# Nanobody design against the *Suttonella ornithocola* CdiI immunity protein

The target is the CdiI immunity protein domain-containing protein from Suttonella ornithocola, possibly one domain of a longer chain. CdiI proteins protect bacteria from the toxins used in contact-dependent growth inhibition. The binder is a nanobody, a single antibody domain that mostly uses three loops, CDR1, CDR2 and CDR3, to engage its target. All the structures and binding outcomes on this page are calculated; none is an experimental measurement.

Target sequence: MNEELDNLLCEKYPKIFALRHDENSCMSRGFECGEGWFDLIDTLCASIQSYIDQENEAGNPVKQVVARQVKEKLYTLRFYYNAKEVNDPFIDGMIYFAERISEKIPQE

Starting binder sequence: QVQLQESGGGLVQPGGSLRLSCAASGDTFLIFIMGWYRQSPGKQRELVATILPNGATRHVYSVKGRFTISRENAKNAWYLQMNSLKPEDTGVYYCHAIALFGGSSWGQGTQVTVSS

## The site and the starting design

The site is mostly helical. Target residues L40, L44, F90, M94, F97, A98 and I101 give it a greasy character, while T43, S47, Y51 and Q54 add polar groups. D39 and E55 are acidic. G36 and I105 lie in loops. Residue numbers simply count along each chain, so they are not standard antibody numbers.

In the starting model, binder F32 in CDR1 packs against target T43, L44, M94 and F97. From CDR2, L52 meets F90, G93 and M94, P53 meets F97, A56 meets F90, and R58 lies against Y51 and F90. From CDR3, L100 packs on L40, T43 and I101, while F101 contacts D39 and I105. Each mutant below is compared with the current lead, which at first is this starting design.

## F32W

For binding to the target, F32W is predicted to be detrimental. F32 sits in CDR1 and packs on target T43, L44, M94 and F97. The model gives no reliable placement for W32, so its new contacts cannot be read. Tryptophan is also aromatic but bulkier, so a likely reason is that the space filled by phenylalanine does not easily take a larger ring. The starting design remains the current lead.

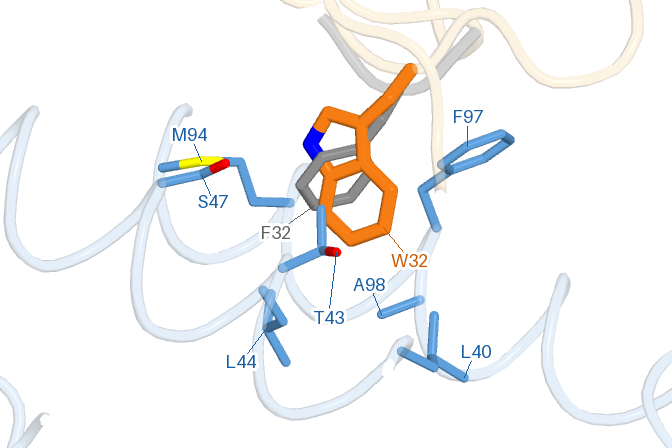
Close-up of F32W near target residues T43, L44, M94 and F97, with the old side chain in gray, the new one in orange and the target's residues in blue. These views use one predicted model apiece and draw its polar contacts as dashes; the discussion ignores those that don't recur across predictions.

## F32N with S104G

Carrying F32N and S104G, the binder is predicted to bind worse than the current lead. F32 supplies the CDR1 packing on T43, L44, M94 and F97, whereas S104 in CDR3 has no steady target contact. Neither new residue is placed with confidence. Asparagine is small and polar, so it probably cannot replace the greasy surface of phenylalanine, but the paired S104G keeps the cause open. Neither replacement is kept.

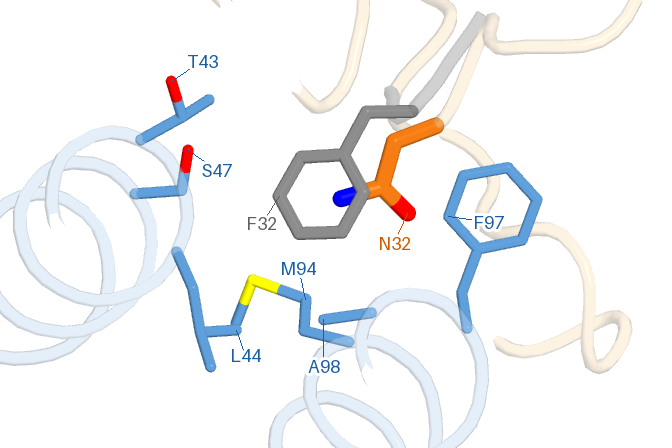
Close-up of F32N, laid onto the earlier design's pose, near target residues T43, L44, M94 and F97.

## F29Y with L100Y

If F29Y and L100Y are made, binding to the target is likely to be comparable. In CDR1, F29 only grazes target F97, I101 and K104, and Y29 has no steady contact at all. In CDR3, L100 packs on L40, T43 and I101, while Y100 keeps only L40. The reduced contacts would suggest a poorer result, so they do not explain the prediction. The current lead is unchanged.

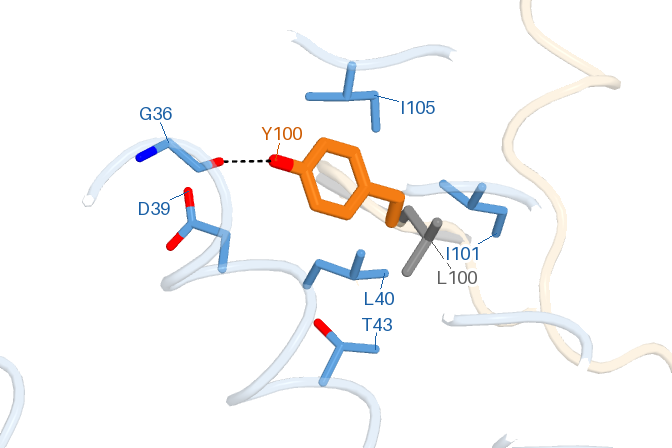
Close-up of L100Y near target residues L40, T43 and I101.

## F32I with R58V

The predicted outcome of F32I and R58V together for engagement of the target is a loss. F32 packs on T43, L44, M94 and F97, and R58 in CDR2 lies against Y51 and F90. The modelled poses of I32 and V58 are too uncertain to interpret. Isoleucine lacks the aromatic ring, and valine lacks both the length and the charge of arginine; either change could contribute, and this mutant cannot separate them. The starting design stays in place.

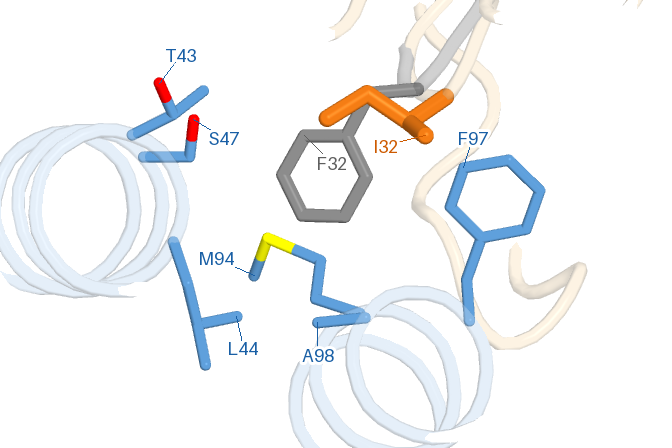
Close-up of F32I, laid onto the earlier design's pose, near target residues T43, L44, M94 and F97.

## L30P with F101Y

L30P and F101Y in the binder, when compared with the current lead, produce roughly equivalent predicted binding. L30 in CDR1 makes only marginal contact with F97, while P30 packs on I101. F101 in CDR3 packs on D39 and I105, and Y101 keeps I105 but not D39. Tyrosine retains the aromatic ring, which may be why the change is tolerated, though a gain at one position could also mask a loss at the other. The current lead does not change.

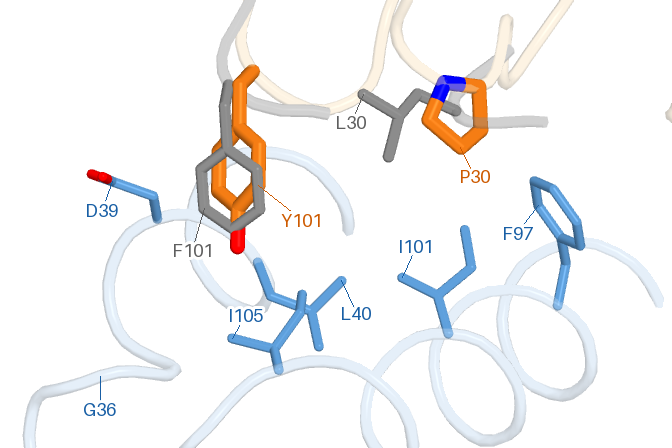
Close-up of F101Y and L30P near target residues D39, F97, I101 and I105.

## T50S

For binding to the target, T50S is predicted to be beneficial. T50 in CDR2 just brushes target F90, and S50 does the same, so the direct contact is essentially unchanged. Elsewhere, the backbone of binder L100 gains a hydrogen bond to target T43. Serine is slightly smaller than threonine, but the contacts do not show how this replacement would lead to that distant gain. T50S is carried forward, and the mutant becomes the current lead.

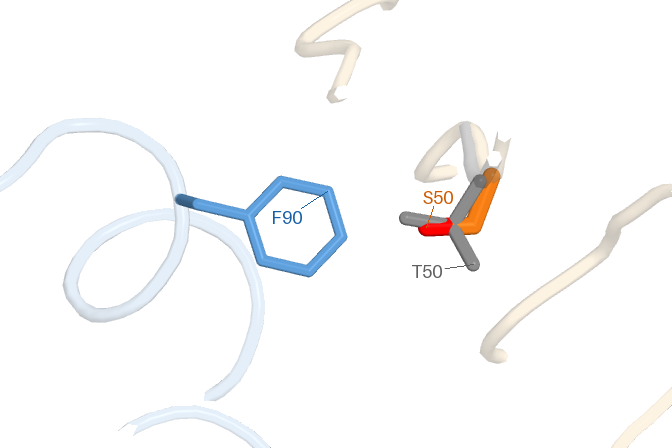
Close-up of T50S near target residue F90.

## R58L

Carrying R58L, the binder is predicted to bind far worse than the current lead. In that lead, R58 packs on Y51 and F90, hydrogen-bonds to Q54 and forms a salt bridge with E55. L58 has no trustworthy modelled position. Leucine can offer greasy surface but no positive charge, so the likely cost is the lost pairing with acidic E55. Because this is a single replacement, the predicted loss belongs to R58L itself. Arginine stays.

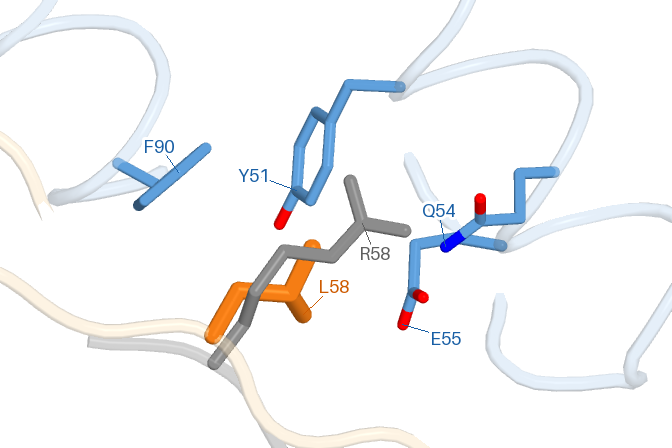
Close-up of R58L near target residues Y51, Q54, E55 and F90.

## I33N

If I33N is made, binding to the target is likely to be much poorer, by prediction. I33 in CDR1 makes only light contact with target S47 and M94, and the placement of N33 is unclear. The size of the effect is more than those light contacts would suggest. One plausible reason is that a polar side chain is poorly suited to a greasy position. The current lead keeps I33.

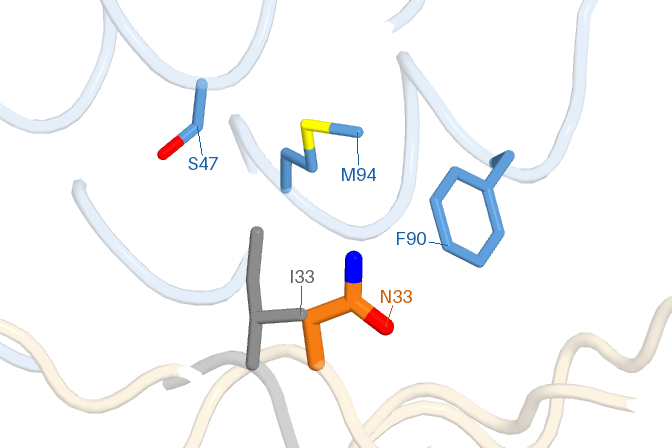
Close-up of I33N near target residues S47, F90 and M94.

## I31L with F32I

The predicted outcome of I31L and F32I for engagement of the target is a large loss. I31 in CDR1 merely skims F97, while F32 packs on T43, L44, S47, M94 and F97. Neither L31 nor I32 settles into a dependable pose. Losing the aromatic ring at position 32 is a reasonable suspect, since F32 has the more extensive contacts, but the pair does not isolate it. Both original residues remain.

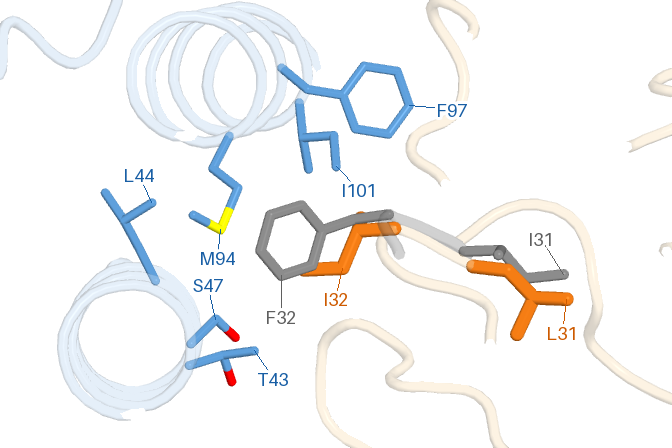
Close-up of F32I and I31L near target residues T43, L44, S47, M94 and F97.

## I33S with A56Q

I33S and A56Q in the binder, when compared with the current lead, produce looser predicted binding. I33 lightly touches S47 and M94, and A56 in CDR2 lightly touches P89 and F90. The model is unsure where S33 and Q56 sit. Both replacements put polar groups near largely greasy target surface, which may be unfavorable, but their separate effects are unknown. The current lead is retained.

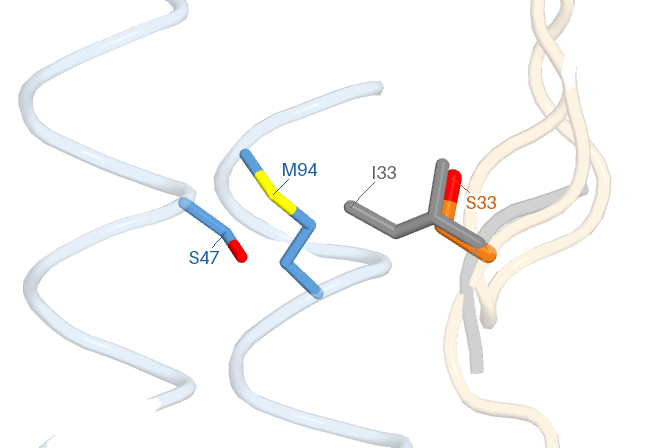
Close-up of I33S, laid onto the earlier design's pose, near target residues S47 and M94.

## P53V

For binding to the target, P53V is predicted to be strongly detrimental. P53 in CDR2 packs on target F97, and V53 cannot be placed with confidence. Valine is also greasy, so loss of hydrophobic character is not an obvious explanation. Proline's rigid ring may help hold the loop in a suitable shape, though the contacts alone cannot show this. P53 stays in the current lead.

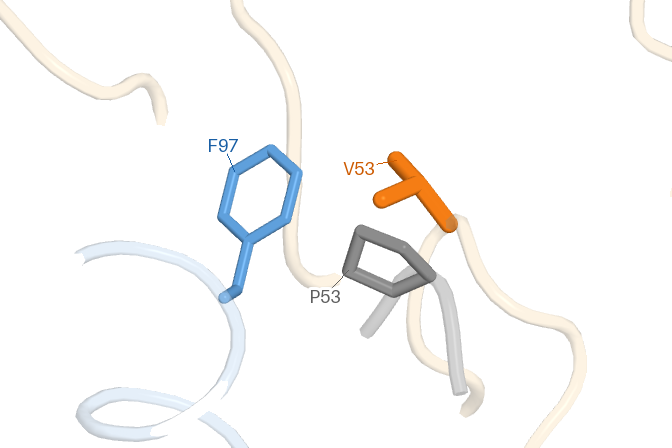
Close-up of P53V near target residue F97.

## L52Q

Carrying L52Q, the binder is predicted to bind far worse than the current lead. L52 in CDR2 packs on F90, G93 and M94. No firm pose emerges for Q52. Glutamine is polar where leucine is greasy, so it is probably a weaker partner for F90 and M94. This replacement is tested alone, and L52 is kept.

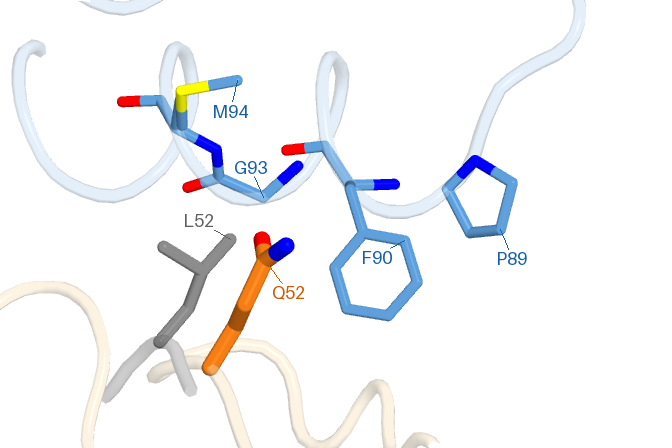
Close-up of L52Q near target residues F90, G93 and M94.

## F32Q with A56V

If F32Q and A56V are made, binding to the target is likely to be better, by prediction. F32 packs on T43, L44, S47, M94 and F97. Q32 gives up part of that packing but still meets M94 and F97, while its side chain hydrogen-bonds to S47 and to the backbone of M94. In CDR2, A56 only grazes P89 and F90, whereas V56 packs firmly on both.

Around them, I33 now packs on F90 and L100 on A98. The backbone hydrogen bond to T43 shifts from L100 to F101. Glutamine's polar group and valine's added greasy bulk both seem suited to their neighbors, but the gain belongs to the pair. Both replacements are carried into the new current lead.

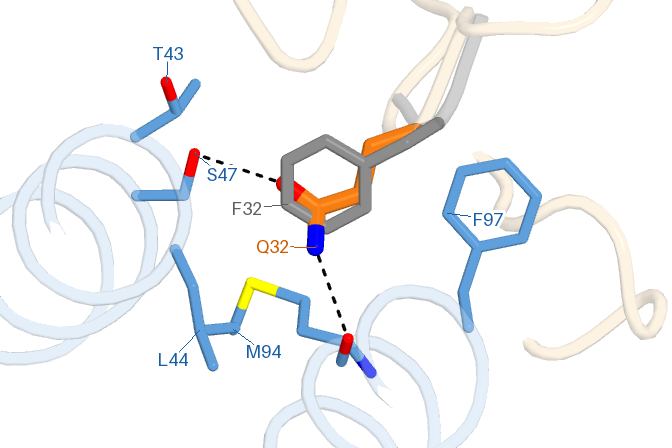
Close-up of F32Q near target residues T43, L44, S47, M94 and F97.

## P53T with F101R

The predicted outcome of P53T and F101R for engagement of the target is a large loss. P53 packs on F97. F101 packs on D39, L40 and I105, and its backbone hydrogen-bonds to T43. The mutant's T53 and R101 are not confidently positioned. Arginine's charge could in principle suit acidic D39, but it replaces an aromatic group beside L40 and I105, which may cost more. The contributions of the two replacements remain tangled, and neither is kept.

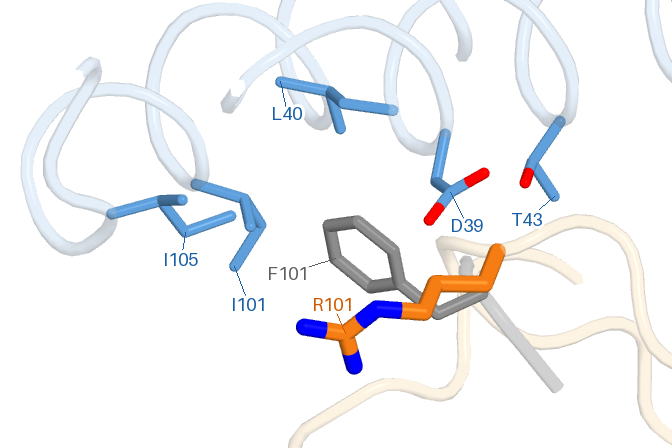
Close-up of F101R, laid onto the earlier design's pose, near target residues D39, L40, T43 and I105.

## I31L with V56A

I31L and V56A in the binder, when compared with the current lead, produce looser predicted binding. L31 grazes F97 just as I31 does. A56, however, has only slight contact with P89 and F90, where V56 packs on them, and L100 loses its packing on A98. The smaller alanine side chain probably fills less of the greasy surface, although I31L cannot be ruled out as a contributor. V56 stays.

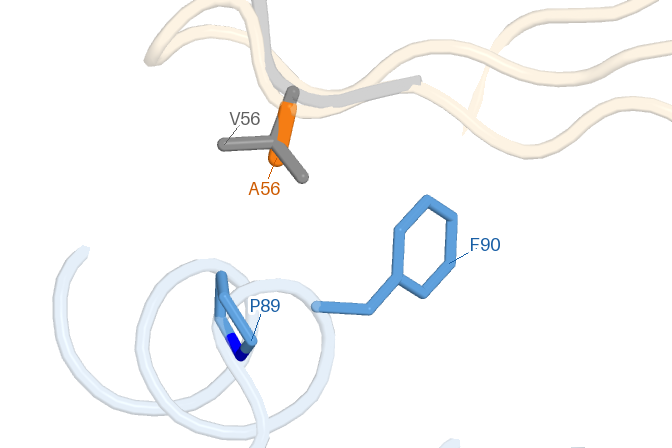
Close-up of V56A near target residues P89 and F90.

## R58G with I98L

For binding to the target, R58G with I98L is predicted to be strongly detrimental. R58 packs on Y51 and F90, hydrogen-bonds to Q54 and pairs with E55 through a salt bridge. I98 in CDR3 only brushes S47. The poses of G58 and L98 are both unresolved. Glycine has no side chain with which to replace arginine's charge or reach, a likely source of the loss, but I98L is also present. The current lead keeps R58 and I98.

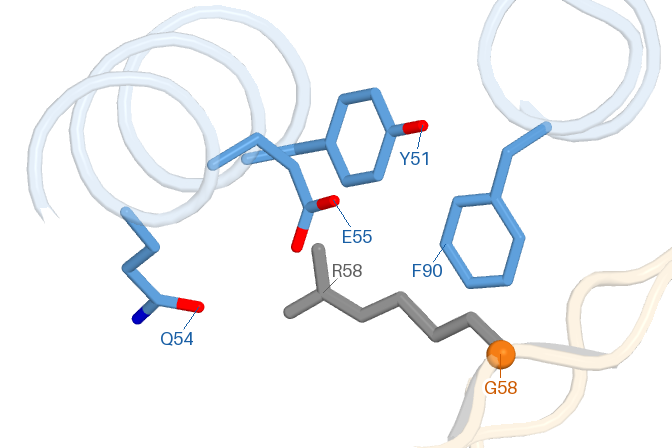
Close-up of R58G, laid onto the earlier design's pose, near target residues Y51, Q54, E55 and F90.

## I98N with L100Y

Carrying I98N and L100Y, the binder is predicted to bind better than the current lead. I98 only brushes S47, while N98 forms a hydrogen bond to it. Y100 packs on the same target residues as L100: L40, T43, F97, A98 and I101. There are costs elsewhere: Q32 loses both its hydrogen bond to the M94 backbone and its packing on M94, and F101 no longer packs on L40.

Asparagine's polar side chain suits S47, which may account for the gain, but the replacements are not separated. Both enter the new current lead.

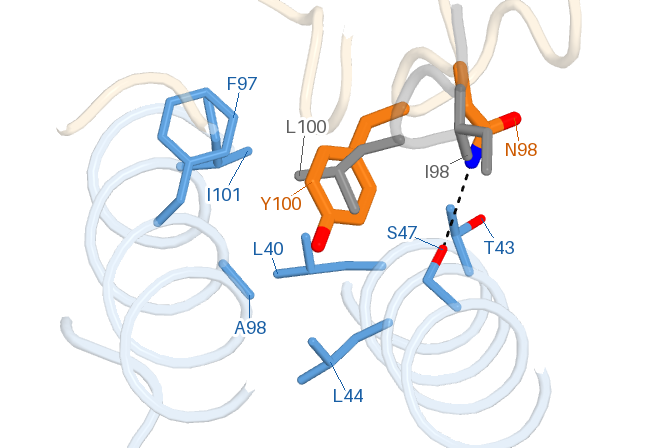
Close-up of L100Y and I98N near target residues L40, T43, S47, F97, A98 and I101.

## Y100L with G102R

If Y100L and G102R are made, binding to the target is likely to be better still, by prediction. Y100 packs on L40, T43, F97, A98 and I101. L100 exchanges T43 for L44 and keeps the rest. G102 has no steady target contact, and R102 barely reaches T43. Meanwhile, Q32 regains its hydrogen bond to the M94 backbone and its packing on M94, and I33 also packs on M94.

Leucine's greasy side chain fits this mostly greasy patch, but the pair does not show which replacement brings the benefit. Both are kept, giving the overall best design, which is predicted to bind far better than the starting one.

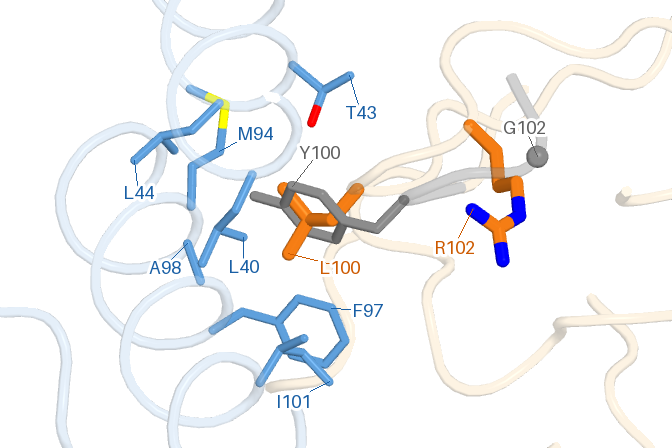
Close-up of Y100L and G102R near target residues L40, T43, L44, F97, A98 and I101.

Final binder sequence: QVQLQESGGGLVQPGGSLRLSCAASGDTFLIQIMGWYRQSPGKQRELVASILPNGVTRHVYSVKGRFTISRENAKNAWYLQMNSLKPEDTGVYYCHANALFRGSSWGQGTQVTVSS

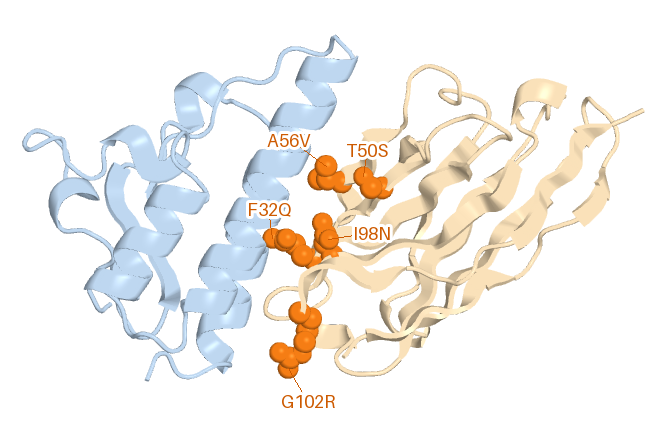
The whole final complex, with the target in pale blue, the binder in pale orange and the side chains that differ from the start as orange spheres.

## What this target wants from a binder

The predictions favor a greasy CDR2 surface against the target's F90, G93, M94 and F97. L52 and P53 should stay: L52Q and P53V are each costly alone. At position 56, valine looks preferable to alanine or glutamine, although every comparison there includes another replacement. T50S helps by itself, for reasons the contacts leave unclear.

R58 is the main charged anchor, joining E55 and Q54 while packing on Y51 and F90. Leucine alone is strongly unfavorable there, and the mutants with valine or glycine also do poorly, so arginine is the side chain to keep.

In CDR1, position 33 favors greasy isoleucine over asparagine, and serine also appears in a poorer mutant. Position 32 is more particular. Glutamine, able to bond with S47 and the M94 backbone, appears in a better mutant, whereas tryptophan is poorer alone and the mutants with asparagine or isoleucine also lose ground. Being polar is therefore not enough.

In CDR3, N98 offers a polar partner for S47, though its benefit is not isolated. Position 100 needs a sizeable side chain that can pack among L40, F97, A98 and I101; leucine and tyrosine both appear in successful predictions. F101 is best left aromatic, since tyrosine is tolerated in a paired mutant while arginine appears in a much poorer one. R102 belongs to the final design, but its own value remains uncertain.